# Mutating an antibody Fv against GamL

The target is GamL, a host nuclease inhibitor. Its site is mostly helical and strongly acidic, with a short loop and a few hydrophobic side chains among the charges.

GamL sequence: MNAYLTCDRIEERRWVNQHIQDEKDKWIDDRAQELISMFPDKPLLMSSLFLPKEAQLALTGDKAEEAYNDYISAIAYARAEEEWERKFSPCPF

Starting Fv: VH: EVQLVQSGAEVKKPGASVKVSCKASGYAFIYYEIHWVRQAPGQGLEWIGGIFPKRGKAKYRQKFQGRVTMTADTSTSTVYMELSSLRSEDTAVYYCARLFRVLSSSYPTYTLNVWGQGTLVTVSS VL: DVQVTQSPSSLSASVGDRVTITCRSSQSVTDDDGDNYLSWYLHKPGKAPQLLIYETSRRKSGVPDRFSGSGSGTDFTLTISSLQPEDFATYYCMQYYDGEATFGQGTKVEIK

Predicted structure:
Amino acid sequence: MNAYLTCDRIEERRWVNQHIQDEKDKWIDDRAQELISMFPDKPLLMSSLFLPKEAQLALTGDKAEEAYNDYISAIAYARAEEEWERKFSPCPF
Amino acid sequence: EVQLVQSGAEVKKPGASVKVSCKASGYAFIYYEIHWVRQAPGQGLEWIGGIFPKRGKAKYRQKFQGRVTMTADTSTSTVYMELSSLRSEDTAVYYCARLFRVLSSSYPTYTLNVWGQGTLVTVSS
Amino acid sequence: DVQVTQSPSSLSASVGDRVTITCRSSQSVTDDDGDNYLSWYLHKPGKAPQLLIYETSRRKSGVPDRFSGSGSGTDFTLTISSLQPEDFATYYCMQYYDGEATFGQGTKVEIK
């Protein structure tokens, strides 16, 4: 089978998935929530004995927790979107 | 630093509509649901509905279905709640609040950890 | 359809008293792994509600340790171990389930 025929099948599958955009959005949201749940609930808990004490202290407090939650949310969504693309990746050539 | 700032008080006549805004700052707006809760005089807190800005999708308490619309403007980090066909019993202070995911080792839990200052909506003849 | 019943609806107590408020949900907010979706809020006239307790028993940062939460299944308790004058407020429990928030009716705590 040549690469041209493989590209046609991938484009058709992507077209079908575009017709169910709401299901794509839900899948990404559900996957992102799953990934977020795998992170520690406090930014300090991600730290280790490898960080200096002053850096560990910077991971405490309300501002650090807000930044941490923003950070893991952005990463989780970026990863979930990447995983969706790999399921429906463009032609391999 | 995380803040929700609401629009000012409104006085409306029965049958009118009201649109309350809630501007968020200090966090990544699109990743957190904003929920609306009201308190009528002498009454407790009553949940109205919530919206997820990333998808623009809302869920409403059944009592308000058909009368309430929630929208989000990601360019201004602002959520709107519009309540139509107003009655005197809709007189209340309306709050927006951010749903915050509290992480755990098994399942996330959720709470309303940041609240707007409230918007008094008065419906009178 | 989640229903949350809170009791008492009001109470009067003296400074220093131990106060207990209960909350009962029509559905469990605890899964088999012990995670909890119940939280407690304080509301004073003219101010926005404030989060006190989340995950049934965890205090929000800055909340005095005289406030404690407990419970499992459908029954939950907020305890104020030594009531202070600033604790005059209305207290609400809230369950978040399936995209919806459900508040209890509230408990008004008055200082004698």

All structures and binding outcomes here were computed rather than measured, so these predictions could be wrong. Numbering runs sequentially along each chain, and antibody residues are marked heavy or light.

## Heavy Ala28Val / light Arg58Asn

Heavy Ala28 rested against GamL Asp70 and hydrogen-bonded to it through the backbone, while light Arg58 sat near the like charge of GamL Lys42. With Ala28Val/Arg58Asn in place, the binder was predicted to fall far short of the starting design. It had no reliable placement on GamL, so any benefit from removing the repulsion stayed hidden.

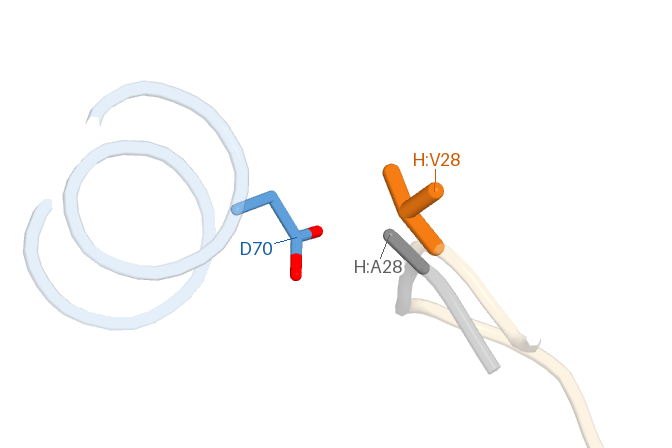
Heavy Ala28Val beside GamL Asp70, with the old side chain gray, the new one orange and target residues blue. The close-ups each come from a single predicted structure, whose polar contacts are dashed; the description keeps to bonds found in a majority of the models.

## Heavy Tyr31Gln/Phe100His

Heavy Tyr31 in CDR-H1 lay across GamL Ser73, Ala74 and Tyr77, and heavy Phe100 in CDR-H3 leaned on GamL Asn69. The Tyr31Gln/Phe100His mutant showed sharply reduced predicted binding. No dependable complex emerged, though smaller polar side chains plausibly gave up useful packing.

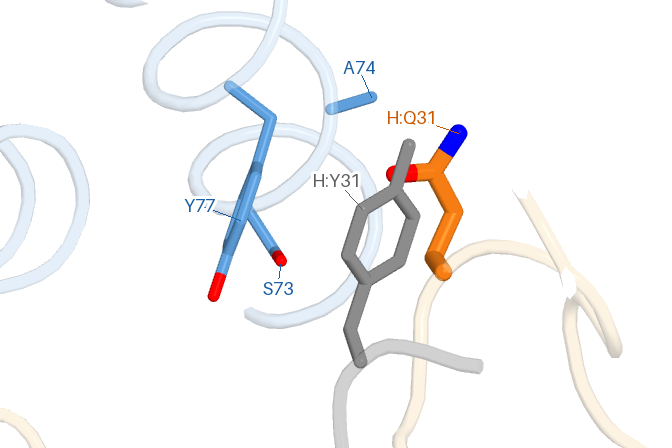
Heavy Tyr31Gln with GamL Ser73, Ala74 and Tyr77.

## Heavy Ala28Ile/Arg55Ile / light Ser61Ala

Heavy Ala28 contacted GamL Asp70, heavy Arg55 in CDR-H2 touched GamL Asp25 and salt-bridged to Asp29, and light Ser61 grazed GamL Asp62. This combination was flagged as probably far looser than the start. Its contacts were unresolved, but isoleucine cannot replace arginine's charge pairing.

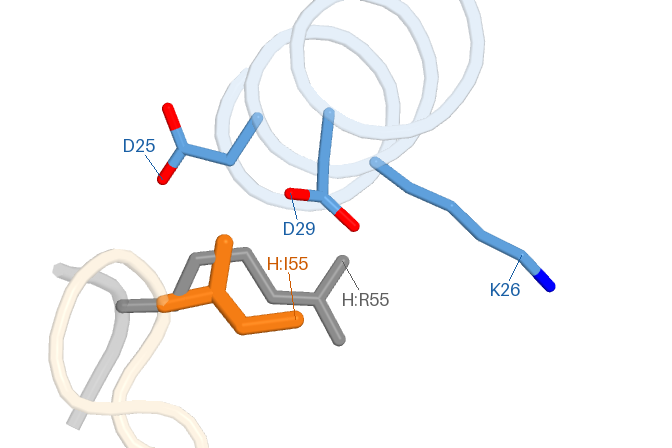
Heavy Arg55Ile near GamL Asp25, Lys26 and Asp29.

## Heavy Phe52Lys/Phe100Tyr

Heavy Phe52 in CDR-H2 only brushed GamL Asp29 and Tyr77, while heavy Phe100 met GamL Asn69. The prediction was that Phe52Lys/Phe100Tyr weakened binding. There was no trustworthy structure to explain why, but adding positive charge near an acidic surface was apparently not enough.

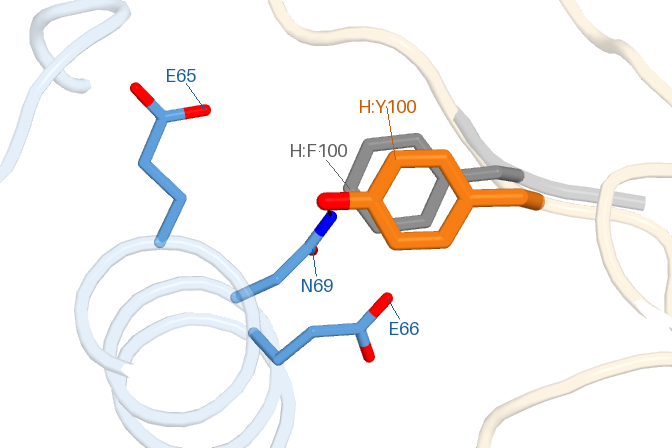
Heavy Phe100Tyr with GamL Glu65, Glu66 and Asn69.

## Heavy Phe52Arg/Leu103Ile

Heavy Phe52, at the fringe of the interface, became arginine, and heavy Leu103, a CDR-H3 residue against GamL Ile72, became isoleucine. With both in place, the modelled binder underperformed the start. Its position was uncertain. Isoleucine branches closer to the backbone and may have fitted less well, but the arginine could equally have been responsible.

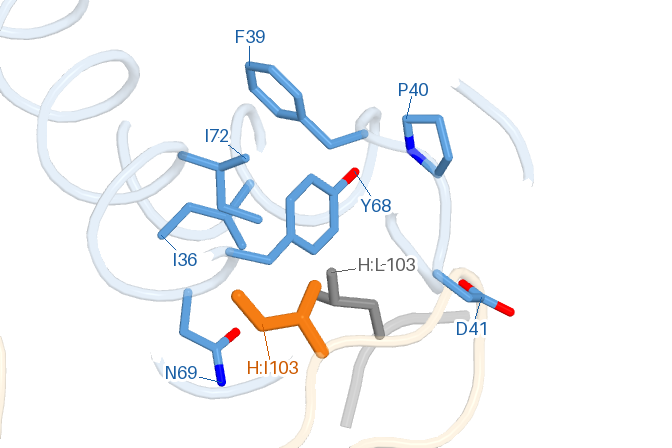
Heavy Leu103Ile among GamL residues including Ile36, Phe39 and Ile72.

## Heavy Ala28Met/Phe100Leu

These mutations replaced heavy Ala28, on GamL Asp70, and heavy Phe100, on the adjacent Asn69. The mutant showed much weaker computed binding than the start. It found no convincing orientation, and loss of the aromatic ring was only one possible cause.

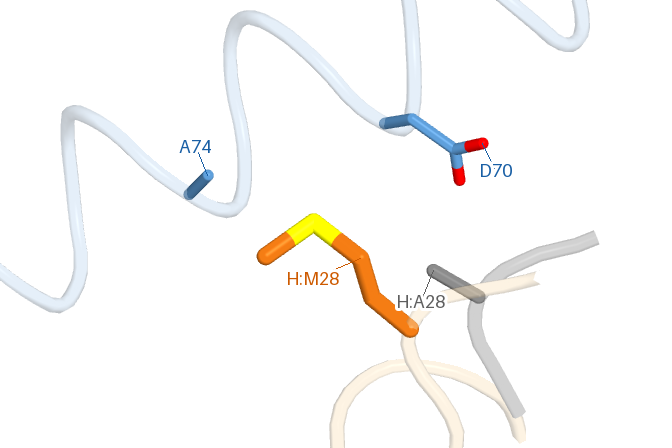
Heavy Ala28Met beside GamL Asp70 and Ala74.

## Heavy Tyr31Lys/Lys57Ser

Heavy Tyr31 covered GamL Ser73, Ala74 and Tyr77, whereas heavy Lys57 in CDR-H2 scarcely reached GamL Asp22. Tyr31Lys/Lys57Ser came out of the calculation as probably much looser than the start. The new contacts could not be assigned, although a flexible, charged lysine seemed a poor substitute for a ring on that uncharged patch.

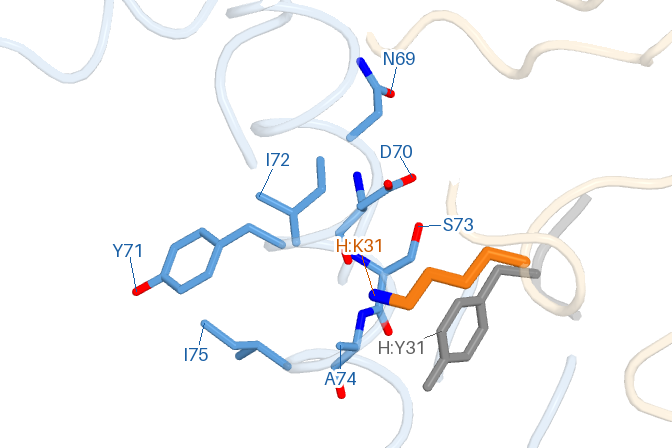
Heavy Tyr31Lys, overlaid on the earlier design's pose, beside GamL Asn69 through Ile75.

## Heavy Ala28Leu/Lys54Leu

Heavy Ala28 sat on GamL Asp70, and heavy Lys54 in CDR-H2 lay against GamL Tyr77 while salt-bridging to Glu81. Changing both to leucine was predicted to strengthen binding, making this the best design so far, and both mutations were carried forward.

Heavy Leu28 kept the packing and backbone hydrogen bond to GamL Asp70. Heavy Leu54 lost the salt bridge but stayed on GamL Tyr77, whose ring may suit a hydrophobic neighbor. Elsewhere, heavy Phe100 reached GamL Glu66, heavy Arg101 hydrogen-bonded to GamL Ser73, and heavy Pro108 met GamL Ser37. Neither leucine was tested alone, so the credit belonged to the pair.

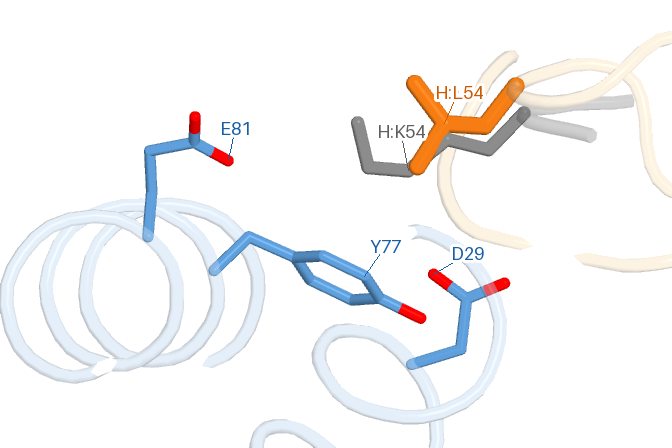
Heavy Lys54Leu with GamL Asp29, Tyr77 and Glu81.

## Heavy Arg55His/Phe100Lys/Leu103Trp

By now heavy Arg55 salt-bridged to GamL Asp25 and Asp29, heavy Phe100 covered GamL Glu66 and Asn69, and heavy Leu103 touched GamL Asp41 and Ile72. With all three replaced, the binder was expected to underperform the best design so far.

Heavy His55 touched GamL Asp25 and hydrogen-bonded to Asp29, heavy Lys100 salt-bridged to GamL Glu66, and heavy Trp103 spread onto GamL Ile36 and Ser37. Heavy Phe52 and Lys57 also gained packing. These additions may not have repaid the loss of arginine's salt bridges and phenylalanine's ring.

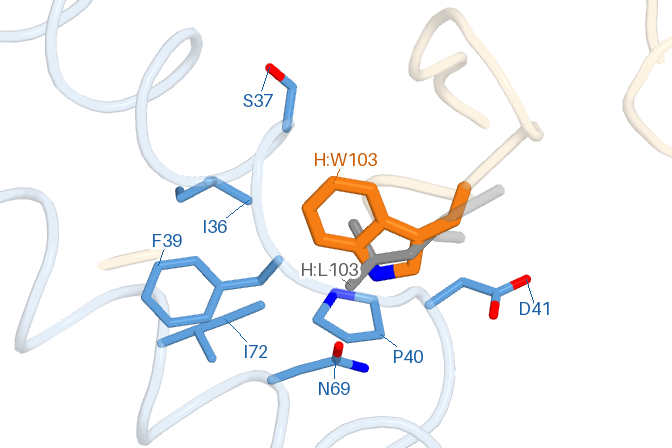
Heavy Leu103Trp among GamL residues including Ile36, Ser37, Asp41 and Ile72.

## Heavy Leu28Asn/Phe100Gly/Leu103Ile

Heavy Leu28 rested on GamL Asp70, heavy Phe100 on GamL Glu66 and Asn69, and heavy Leu103 on GamL Asp41 and Ile72. Modelling flagged the triple mutant as probably far looser than the best design so far. No clear binding mode remained. Glycine removed a whole side chain and might have loosened CDR-H3, though its effect was not isolated.

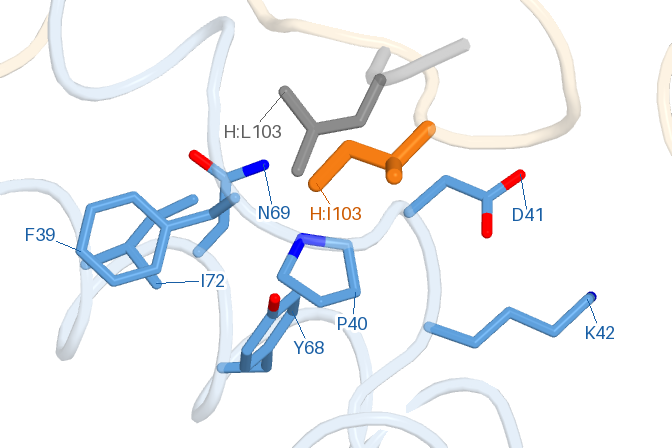
Heavy Leu103Ile, overlaid on the earlier design's pose, near GamL Phe39, Asp41 and Ile72.

## Heavy Tyr31Leu/Tyr32Arg/Arg101Leu

Heavy Tyr31 covered the patch around GamL Ala74, and heavy Tyr32 hydrogen-bonded to GamL Asp70. Heavy Arg101 lay against GamL Ile36 and hydrogen-bonded to Asn69 and Ser73. The three mutations were expected to weaken binding greatly. The complex was too uncertain to interpret, but they probably disrupted both aromatic packing and hydrogen bonding along the helix.

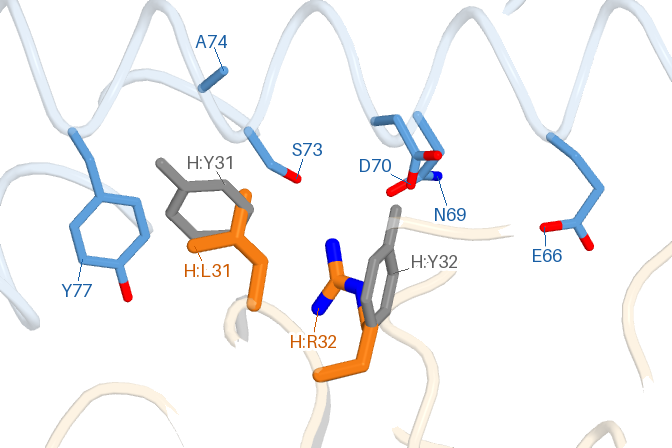
Heavy Tyr32Arg and Tyr31Leu, overlaid on the earlier design's pose, near GamL Asn69, Asp70, Ser73 and Tyr77.

## Heavy Arg101Pro/Tyr107His / light Leu38Ile

Heavy Arg101 engaged GamL Ile36, Asn69 and Ser73, while heavy Tyr107 and light Leu38 had no lasting target contact. With these mutations in place, the binder was predicted to trail the best design so far by a wide margin. It could not be placed reliably. Proline lacks both a backbone NH and arginine's side-chain donors, which made it a reasonable suspect.

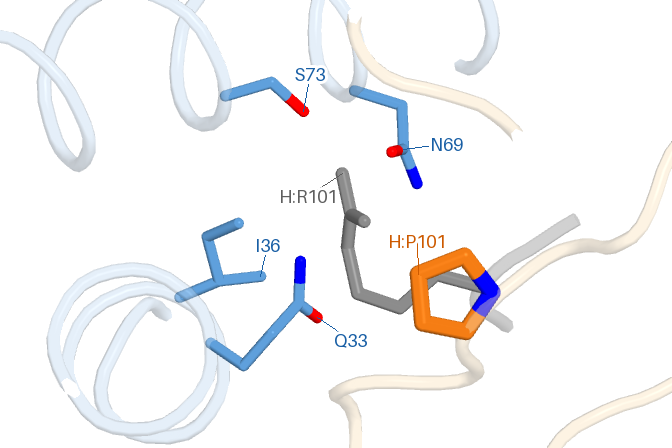
Heavy Arg101Pro, overlaid on the earlier design's pose, with GamL Gln33, Ile36, Asn69 and Ser73.

## Heavy Ser104Arg/Pro108Thr

In CDR-H3, heavy Ser104 grazed GamL Asp41 and heavy Pro108 rested on GamL Ser37. The Ser104Arg/Pro108Thr mutant showed essentially unchanged predicted binding and was not kept.

Heavy Arg104 lay against GamL Asp41 without a salt bridge, and both it and heavy Ser105 made backbone hydrogen bonds to that aspartate. Heavy Phe100 also reached GamL Glu65. However, heavy Thr108 only brushed GamL Ser37 and heavy Leu103 left GamL Asp41, so gains and losses perhaps cancelled.

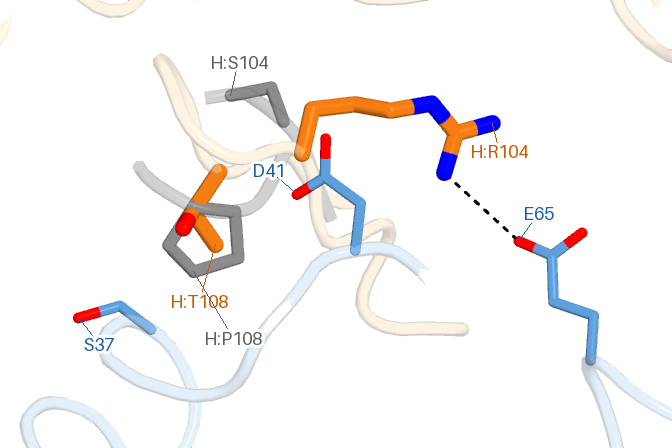
Heavy Ser104Arg/Pro108Thr with GamL Ser37, Asp41 and Glu65.

## Heavy Arg101Tyr/Tyr107Glu

Heavy Arg101 spanned GamL Ile36, Asn69 and Ser73, and heavy Tyr107 had no persistent partner on the target. Arg101Tyr/Tyr107Glu was flagged computationally as probably much looser than the best design so far.

Heavy Tyr101 still reached all three residues, and heavy Glu107 skimmed GamL Ser37, so contacts did not explain the large drop. Removing a positive charge and adding a negative one may have been costly against this acidic site.

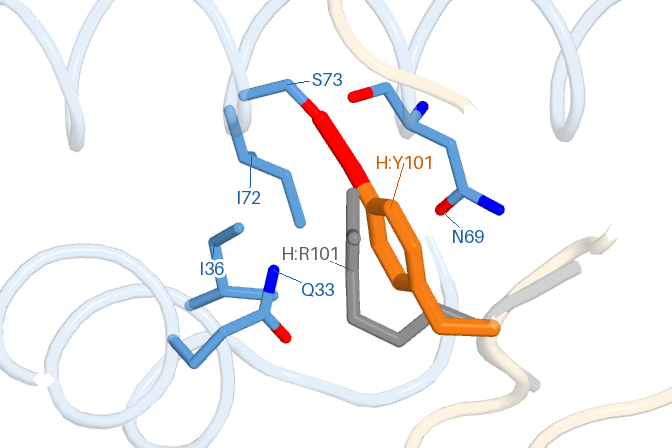
Heavy Arg101Tyr with GamL Gln33, Ile36, Asn69, Ile72 and Ser73.

## Heavy Ser105Gly/Ser106Gly/Pro108Ile

Heavy Ser105 and Ser106 made no consistent target contact, and heavy Pro108 touched GamL Ser37. The prediction was that Ser105Gly/Ser106Gly/Pro108Ile strengthened binding, and all three were carried forward.

Heavy Gly105 made a backbone hydrogen bond to GamL Asp41, while heavy Gly106 lightly touched GamL Ser37 and Asp41. Heavy Ile108 covered GamL Gln33, Ile36 and Ser37, and heavy Leu103 also reached that Ile36. A more flexible loop may have let both hydrophobic side chains settle against the target, though the individual contributions were not separated.

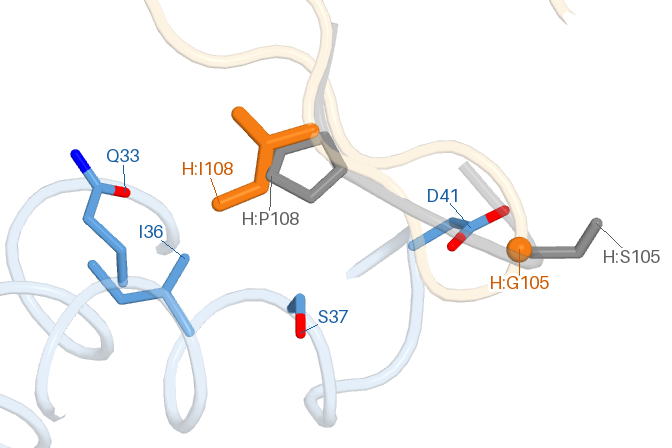
Heavy Pro108Ile and Ser105Gly with GamL Gln33, Ile36, Ser37 and Asp41.

## Heavy Phe52Ile/Arg55Gly/Leu103His

Heavy Phe52 brushed GamL Asp29 and Tyr77, heavy Arg55 paired with GamL Asp25 and Asp29, and heavy Leu103 now nestled among GamL Ile36, Phe39, Asp41 and Ile72. With all three mutated, the modelled binder fell far behind the best design so far. No credible complex was available, but losing the salt bridges and putting a polar ring into a largely hydrophobic patch could both have hurt.

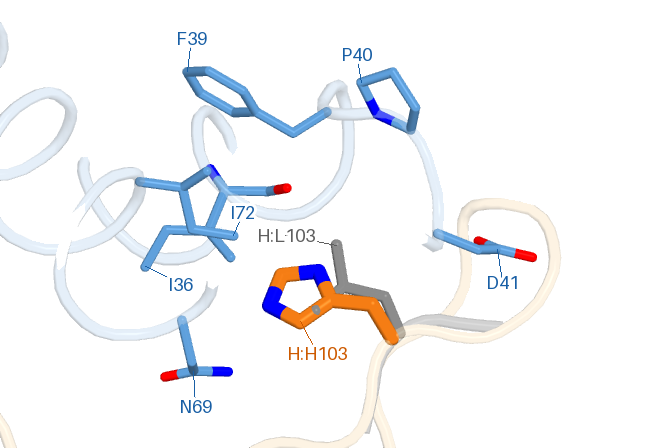
Heavy Leu103His among GamL residues including Ile36, Phe39, Asp41 and Ile72.

## The final design and what GamL wants

The overall best carried heavy Ala28Leu/Lys54Leu/Ser105Gly/Ser106Gly/Pro108Ile with an unchanged light chain. It was predicted to be far better than the start, with moderate confidence in the interface.

Final Fv: VH: EVQLVQSGAEVKKPGASVKVSCKASGYLFIYYEIHWVRQAPGQGLEWIGGIFPLRGKAKYRQKFQGRVTMTADTSTSTVYMELSSLRSEDTAVYYCARLFRVLSGGYITYTLNVWGQGTLVTVSS VL: DVQVTQSPSSLSASVGDRVTITCRSSQSVTDDDGDNYLSWYLHKPGKAPQLLIYETSRRKSGVPDRFSGSGSGTDFTLTISSLQPEDFATYYCMQYYDGEATFGQGTKVEIK

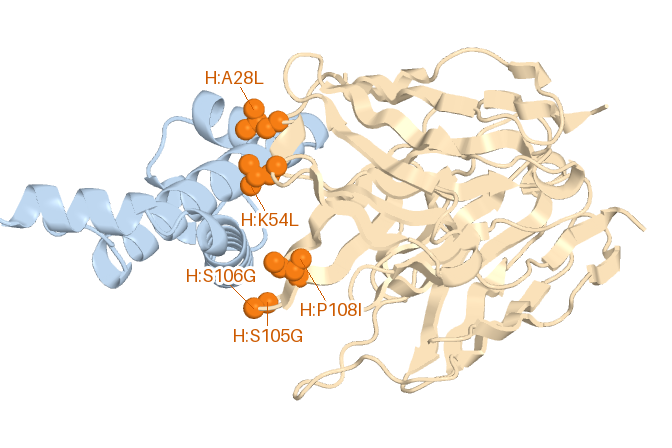
The final complex, with GamL pale blue, the Fv pale orange and side chains that differ from the start as orange spheres.

The predictions favor a heavy-chain interface that combines positive charge with hydrophobic packing. Basic side chains suit the acidic patches: heavy Arg55 at GamL Asp25 and Asp29, heavy Lys57 at GamL Asp22, and heavy Arg98 at GamL Glu66. Along the GamL helix from Glu66 to Tyr77, the favored set is aromatic heavy Tyr31, Tyr32 and Phe100, hydrogen-bonding heavy Arg101, and leucines at heavy 28 and 54. Around GamL Ile36, it is aliphatic heavy Leu103 and Ile108, with glycines between them and the loop backbone reaching GamL Asp41.

The predictions argue against making CDR-H3 more acidic or replacing heavy Tyr31, Arg55, Phe100, Arg101 or Leu103, even when a replacement adds contacts. Every mutant combined several mutations, so these preferences for individual positions remain inferences.